Fitting a Helical Minibinder to Serine O-Acetyltransferase

How does a small protein cover a greasy surface while accommodating the polar groups around it? This site on serine O-acetyltransferase from Bacteroides thetaiotaomicron offers helices rich in leucine, isoleucine and phenylalanine, interspersed with acids and amides. All structures and binding outcomes here are computed, not measured.

Target sequence: MKALRMFQSDYNRWYSGEINEEKLNMTPQFQAVLLYCIANNVCKIGADSFSLLGRHIGQIEIYYSTDIGPGFKINHGVGSVIGARAKIGSNFTIHQNCTIGDRKGGRPTIGDNVVMYAGLMVLGKISVDRVVLWEPIVLF

Starting binder, 68 residues: SEEELQRKLREVAERFSSIPFTPEERAIIRRELARAAYAFLKGKIDLSELIDALGDILKKIDEYKAQQ

Predicted complex (target, then binder):
Amino acid sequence: MKALRMFQSDYNRWYSGEINEEKLNMTPQFQAVLLYCIANNVCKIGADSFSLLGRHIGQIEIYYSTDIGPGFKINHGVGSVIGARAKIGSNFTIHQNCTIGDRKGGRPTIGDNVVMYAGLMVLGKISVDRVVLWEPIVLF
Amino acid sequence: SEEELQRKLREVAERFSSIPFTPEERAIIRRELARAAYAFLKGKIDLSELIDALGDILKKIDEYKAQQ
Repeated sequence: MKALRMFQSDYNRWYSGEINEEKLNMTPQFQAVLLYCIANNVCKIGADSFSLLGRHIGQIEIYYSTDIGPGFKINHGVGSVIGARAKIGSNFTIHQNCTIGDRKGGRPTIGDNVVMYAGLMVLGKISVDRVVLWEPIVLF
Repeated sequence: SEEELQRKLREVAERFSSIPFTPEERAIIRRELARAAYAFLKGKIDLSELIDALGDILKKIDEYKAQQ
């Protein structure tokens, strides 16, 4: 099943090997990813209800209509919002208090291997693979 | 029917969102919800069974509260 392979890839951003249910039980952010995977890939009936559960469990809002590539990782994630209909590549990492959202009807496109550090906002019709990741650079 | 399942799922999800759970109760929820949701993702239970499992978690919480 494609959905299970996607979830396995997400799990492997946190933990090595096959999915261990004890690890799953201990990590609320990862449970939010699980519920997102169900809503996005498996069960369109009541997908908004899975998003509601995920928000409550993980304190992160992930809209079910957003396509996120394999290897999705959440670092803390509290207060982050991943808005509807955004397109996000592989190995995406998001920290706390981030926003990916609409501006004037436009939705972002985010490439592969992007890291959103705490508090960053990506709004509207832009491509983040050209928008610099905000992190300290020692050699400047 | 799909409409009935959608309604039942929404009802149970809203109950989880409306209850101010204690940290101990949230730990119970995380364990039981993860188990049920992962079983559903693996195809070991269907949507009706998942909805029932979510309702059963809420019953477990009620039983836990009664013991306090």

The binder's first helix runs along the target from Ile45 to His56. Its second meets target residues including Phe7, Leu24 and Leu34, and its third reaches target Cys43 and Phe50. Each candidate makes swaps in the best binder so far, the incumbent, and is compared with it.

What's the binding outcome of Phe16 to Thr with Leu47 to Met?

Prediction: A large reduction. In the first helix, Thr16 keeps the old contact with target Leu53 and the backbone hydrogen bond to His56. In the third, Met47 trades target Ile45 for Phe50. Flexible methionine may fit less well than branched leucine, though neither swap is tested alone.

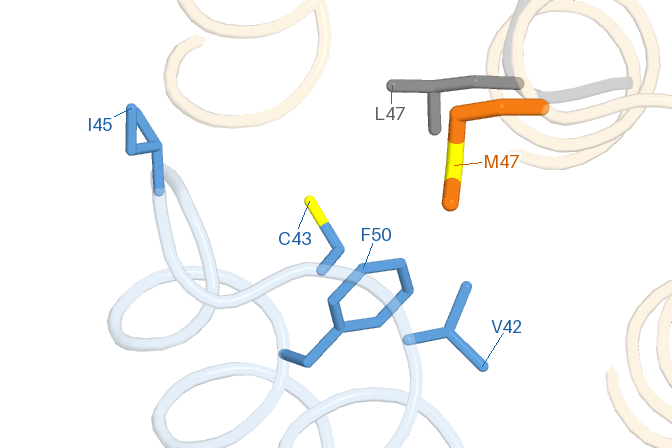
Leu47 to Met, with the old side chain gray, the new one orange, and target Val42, Cys43, Ile45 and Phe50 blue. Only one of the repeated predictions is pictured each time, with dashes for its possible hydrogen bonds; some don't hold up in repeat predictions, and the text doesn't count them.

How do Glu14 to Arg, Ser17 to Leu and Leu54 to Val change affinity?

Prediction: They probably lower it sharply. Leu17 adds target His56 to its contact with Leu52, but binder positions 14 and 54 lose their faint contacts, and Arg30 loses its backbone hydrogen bond to target Gln31. Extra bulk at 17 may unsettle the fit.

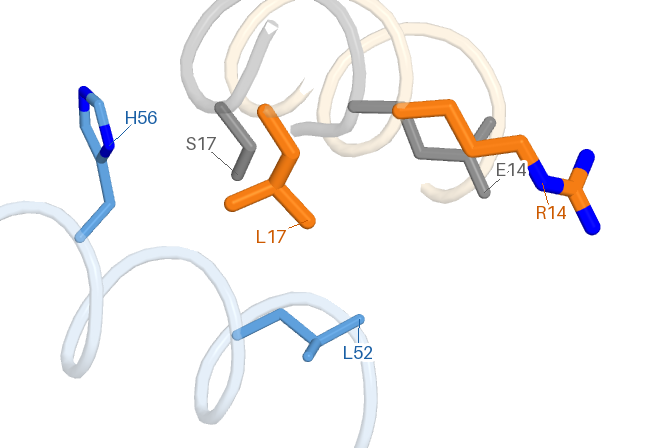
Ser17 to Leu and Glu14 to Arg, with target Leu52 and His56.

Is the candidate with Leu33 to Glu and Tyr38 to Asp a stronger binder than the incumbent, or a weaker one?

Prediction: A much weaker one. In the second helix, Glu33 loses target Leu35, while Asp38 gives up target Phe7 and Leu24 and sits near Glu21. Lost hydrophobic cover and repulsion between acids are plausible causes.

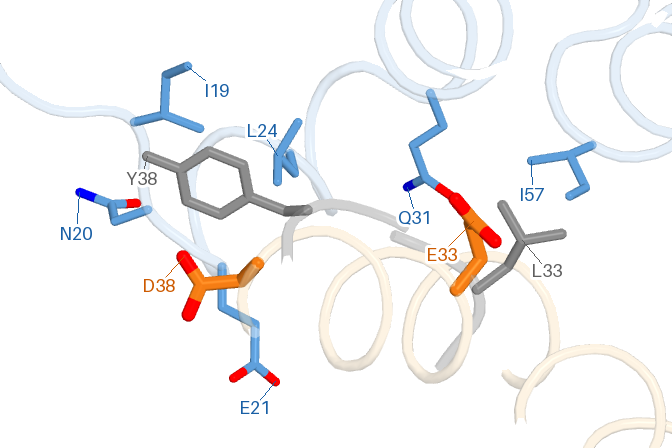
Tyr38 to Asp and Leu33 to Glu near target Glu21, Gln31 and Ile57, with the old binder overlaid on the new pose.

What comes of Arg30 to Gln, Arg31 to Lys and Tyr38 to His?

Prediction: A reduction in binding. The binder adopts a different pose. Gln30 loses target Pro28 but hydrogen-bonds to the backbone of Asn25, which binder Lys31 only grazes. His38 misses target Phe7, perhaps because its ring is smaller and more polar.

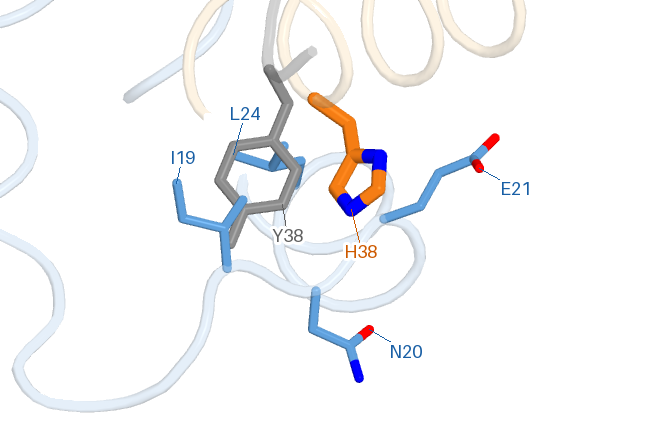
Tyr38 to His near target Ile19, Asn20, Glu21 and Leu24, with the old binder overlaid on the new pose.

How do Phe16 to Thr, Tyr38 to Arg and Phe40 to Trp change affinity?

Prediction: They probably leave it unchanged, and the incumbent stays. The pose shifts, Thr16 nearly disengages, and Arg38 retains target Ile19 and Glu21. Trp40 leaves the patch around target Val42 for Ala3, Leu4, Phe7 and Leu34, where its broad ring may offset the losses.

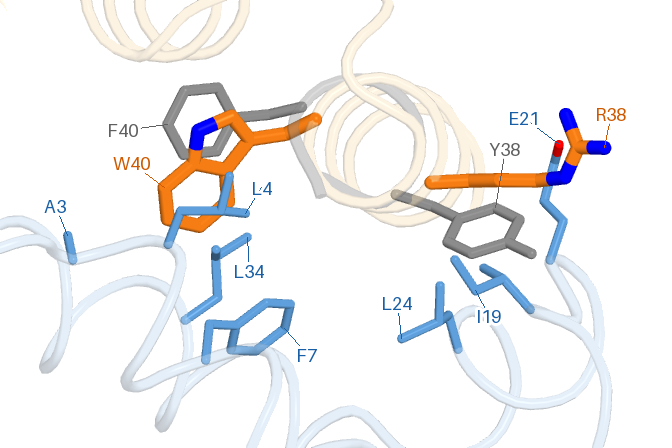
Tyr38 to Arg and Phe40 to Trp near target Leu4, Phe7, Glu21 and Leu34, with the old binder overlaid on the new pose.

Do Arg31 to Lys and Ala37 to Ser make a stronger binder or a weaker one?

Prediction: A stronger binder, and both swaps carry forward. Ser37 rests against target Leu34 as alanine does, while Lys31 has less contact with target Asn25 than arginine. These contacts do not explain the gain.

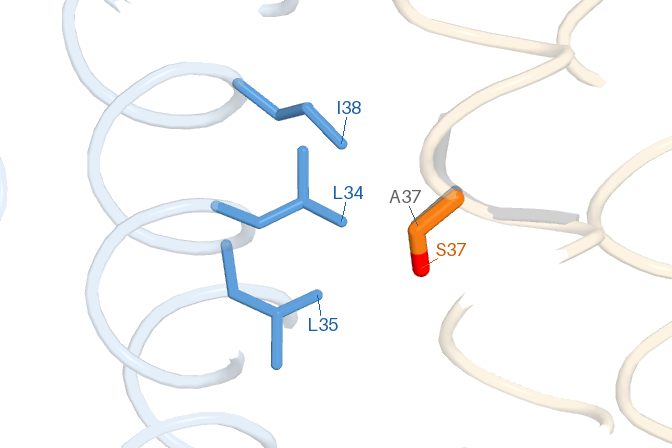
Ala37 to Ser, with target Leu34, Leu35 and Ile38.

What's the binding outcome of Leu9 to Phe, Arg10 to Tyr and Ser37 to Asp?

Prediction: A reduction. Phe9 additionally reaches target Leu53, and Tyr10 meets target Ser49 and Leu52, but the salt bridge to target Asp48 disappears. Asp37 puts a charge against target Leu34 and Ile38, where shedding water is probably costly.

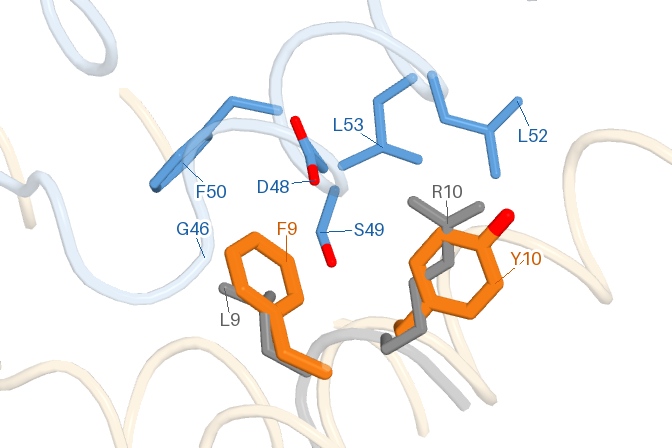
Leu9 to Phe and Arg10 to Tyr, with target Asp48, Ser49, Phe50, Leu52 and Leu53.

How do Gln6 to His and Lys31 to Glu change affinity?

Prediction: They probably lower it. In the first helix, His6 keeps target Ile45 and adds Gly46, while Glu31 remains at the margin of the interface. Binder Leu47 loses target Ile45, which may contribute, but the contacts give no clear cause.

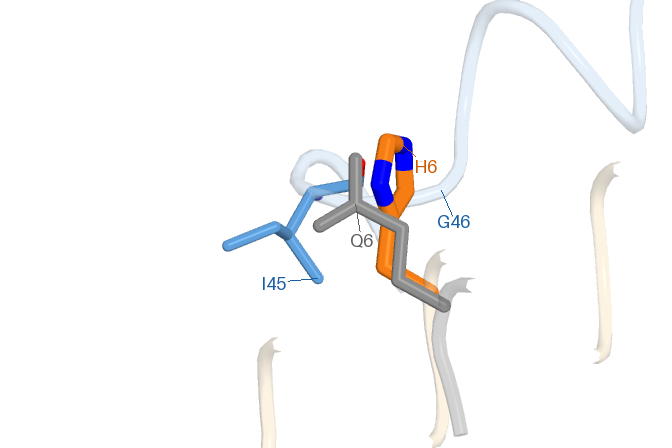
Gln6 to His, with target Ile45 and Gly46.

Which better describes the candidate with Ala34 to Gly and Leu47 to Ile: a stronger binder or a weaker one?

Prediction: A far weaker one. Without its methyl group, position 34 no longer nestles against target Leu24 and Asn25, and glycine may loosen the second helix. Ile47, branching closer to the backbone, exchanges target Cys43 and Ile45 for Phe50.

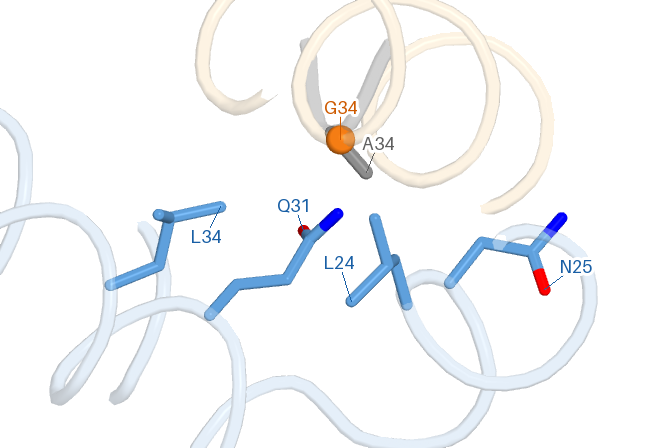
Ala34 to Gly, with target Leu24, Asn25, Gln31 and Leu34.

What happens to binding with Ser17 to Ala and Lys42 to Glu?

Prediction: No meaningful shift, so neither is kept. Ala17 preserves the contact with target Leu52. Glu42 replaces a salt bridge to target Glu21 with neighboring like charges, suggesting that the bridge matters little, unless alanine compensates.

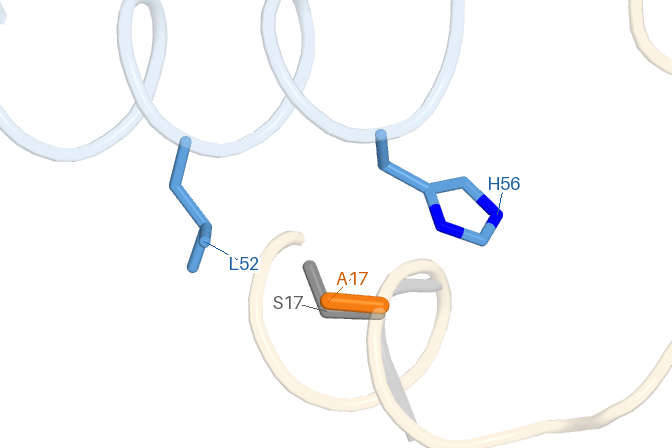
Ser17 to Ala, with target Leu52 and His56.

How do Phe40 to Leu, Lys42 to Glu and Leu47 to Asp change affinity?

Prediction: They probably lower it greatly. The binder sits differently, with Leu40 and Asp47 leaving the patch around target Cys43 for Leu4, and the bridge to target Glu21 gone. Removing a ring and introducing an acid probably spoils the match to that nonpolar patch.

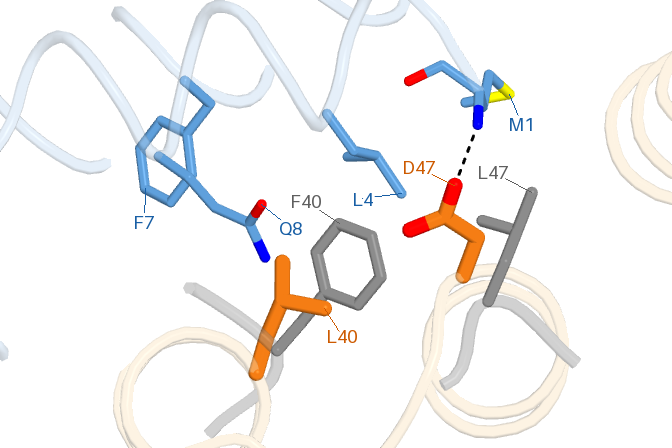
Leu47 to Asp and Phe40 to Leu near target Met1, Leu4, Phe7 and Gln8, with the old binder overlaid on the new pose.

Do Lys42 to Tyr, Leu47 to Phe and Leu50 to Tyr give a stronger binder or a weaker one?

Prediction: A much weaker one. Tyr42 trades the salt bridge for target Leu4 and Ile19, Phe47 gains target Val42 and Phe50 but loses Ile45, and Tyr50 adds target Ile38. Meanwhile binder Ala13 loses target Leu53, so the bulky rings may disturb how the helices settle.

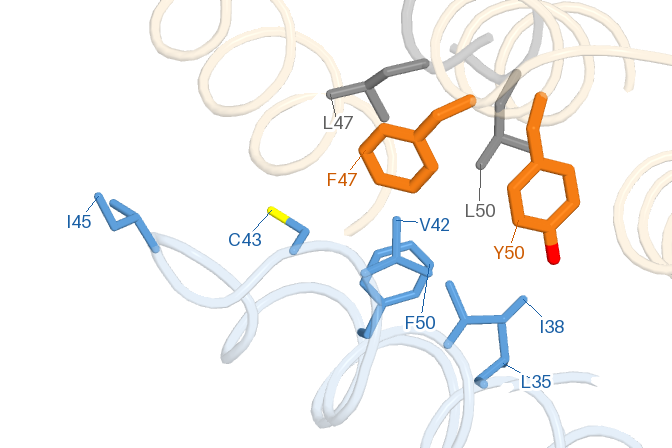
Leu47 to Phe and Leu50 to Tyr, with target Ile38, Val42, Cys43 and Phe50.

What's the binding outcome of Phe16 to Leu, Ile19 to Glu and Arg26 to Lys?

Prediction: An improvement, making this candidate the incumbent. Leu16 still meets target Leu53, and the backbone hydrogen bond to target His56 passes to binder Ser17. Neither Glu19, in the binder's loop, nor Lys26 holds a lasting target contact. Glutamate may suit an exposed loop better than isoleucine, but no single swap can be credited.

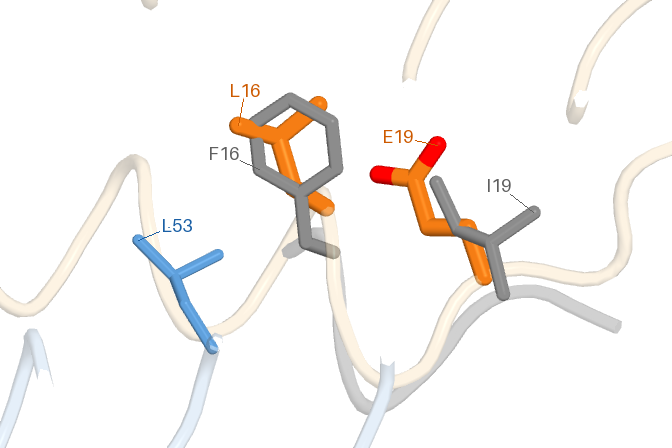
Phe16 to Leu and Ile19 to Glu, with target Leu53.

How do Ser37 to Gly and Tyr38 to Leu change affinity?

Prediction: They probably lower it. Gly37 only skims target Leu34. Where tyrosine spans target Leu4, Phe7, Ile19, Glu21 and Leu24, leucine keeps just Ile19, suggesting that hydrophobicity cannot substitute for reach.

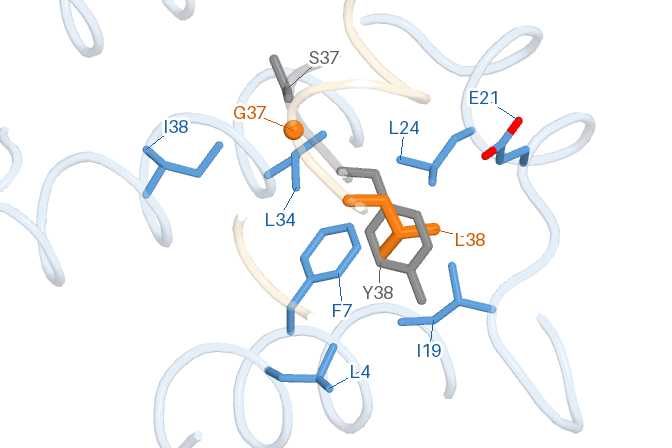
Tyr38 to Leu and Ser37 to Gly, with target Phe7, Ile19, Leu24 and Leu34.

Is the binder stronger or weaker with Ser37 to Gly, Tyr38 to Leu and Lys42 to Glu?

Prediction: Weaker than the incumbent. Gly37 again makes little contact, and Leu38 reaches target Ile19 and Leu24 but misses Phe7. Glu42 keeps target Leu4 without the salt bridge. The swaps shared with the previous candidate probably account for the decline.

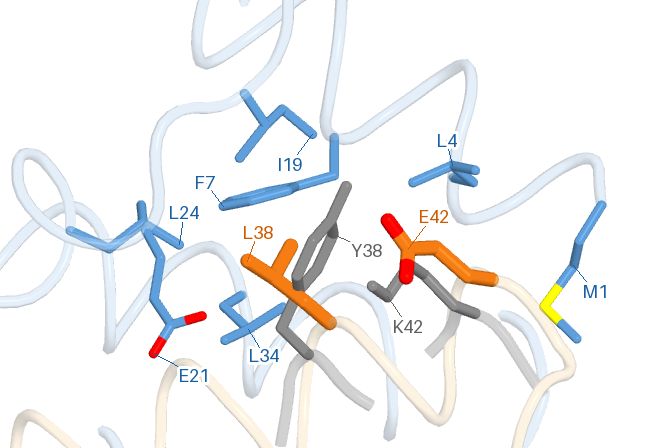
Tyr38 to Leu and Lys42 to Glu, with target Leu4, Ile19, Glu21 and Leu24.

What comes of Glu3 to Ala with Leu50 to Phe?

Prediction: A reduction in binding. Binder position 3 stays clear of the target, and position 50 meets target Phe50 with either side chain. Contacts along the first helix rearrange, with Gln6 moving from target Ile45 to Gly46, perhaps to accommodate the ring.

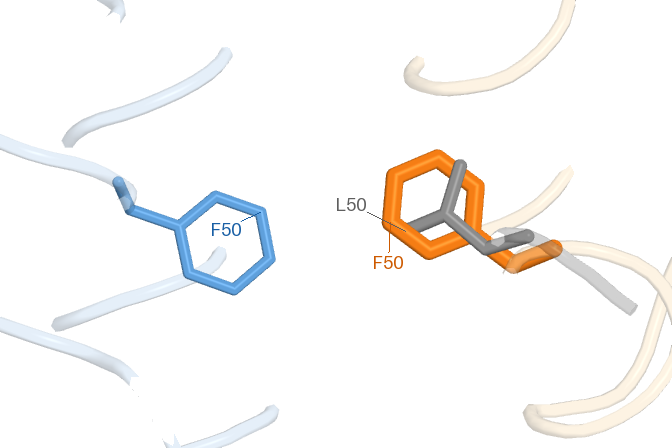
Binder Leu50 to Phe, with target Phe50.

How do Leu47 to Arg and Asp56 to Asn change affinity?

Prediction: They probably lower it steeply. Leucine lies against target Cys43, which arginine scarcely reaches, and the first helix's contacts again rearrange. Binder position 56 makes no consistent contact either way, so charge beside the nonpolar patch is the likelier cause.

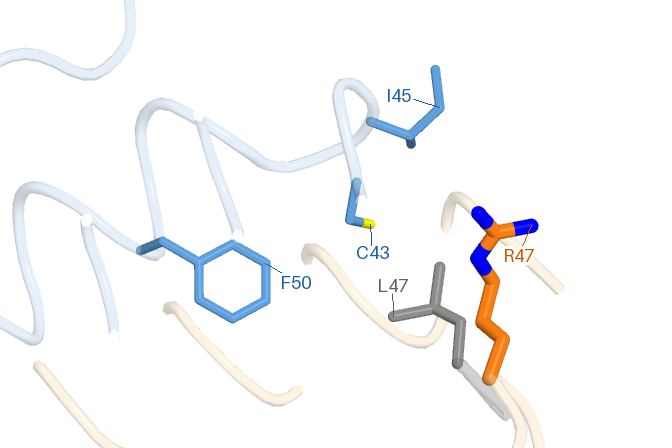
Leu47 to Arg, with target Cys43, Ile45 and Phe50.

The best design overall carries Phe16 to Leu, Ile19 to Glu, Arg26 to Lys, Arg31 to Lys and Ala37 to Ser. It is predicted to bind better than the start, with a confidently modelled interface.

Final sequence: SEEELQRKLREVAERLSSEPFTPEEKAIIRKELARASYAFLKGKIDLSELIDALGDILKKIDEYKAQQ

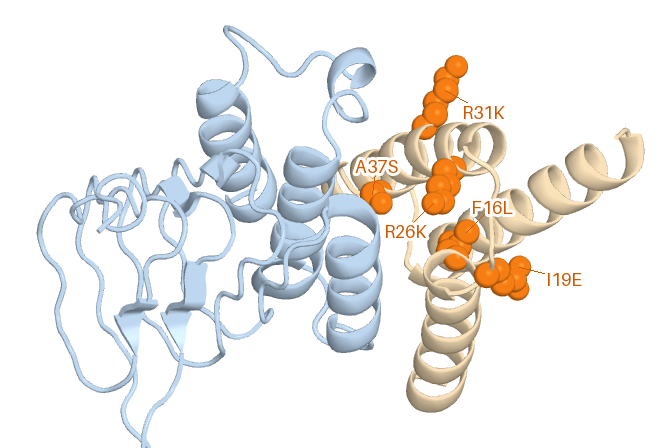
The final complex, with the target pale blue, the binder pale orange and the changed side chains as orange spheres.

So what does this target want? The predictions favor a hydrophobic face with carefully sized side chains. Binder Leu9, Ala13 and Leu16 line the stretch from target Gly46 to Leu53. Binder Leu33, Phe40 and Leu41 supply nonpolar contacts from the second helix, alongside a broad Tyr38 and small, uncharged Ala34 and Ser37. Leucine is favored at binder positions 47 and 50. Every candidate replacing Leu47 has far weaker predicted binding, although each carries other swaps too.

The predictions also favor a small residue at binder position 17, while the Lys42 salt bridge appears negotiable. With the caution that the swaps come in groups, they argue against charge on the nonpolar patches, glycine in the second helix and extra aromatic bulk on the third.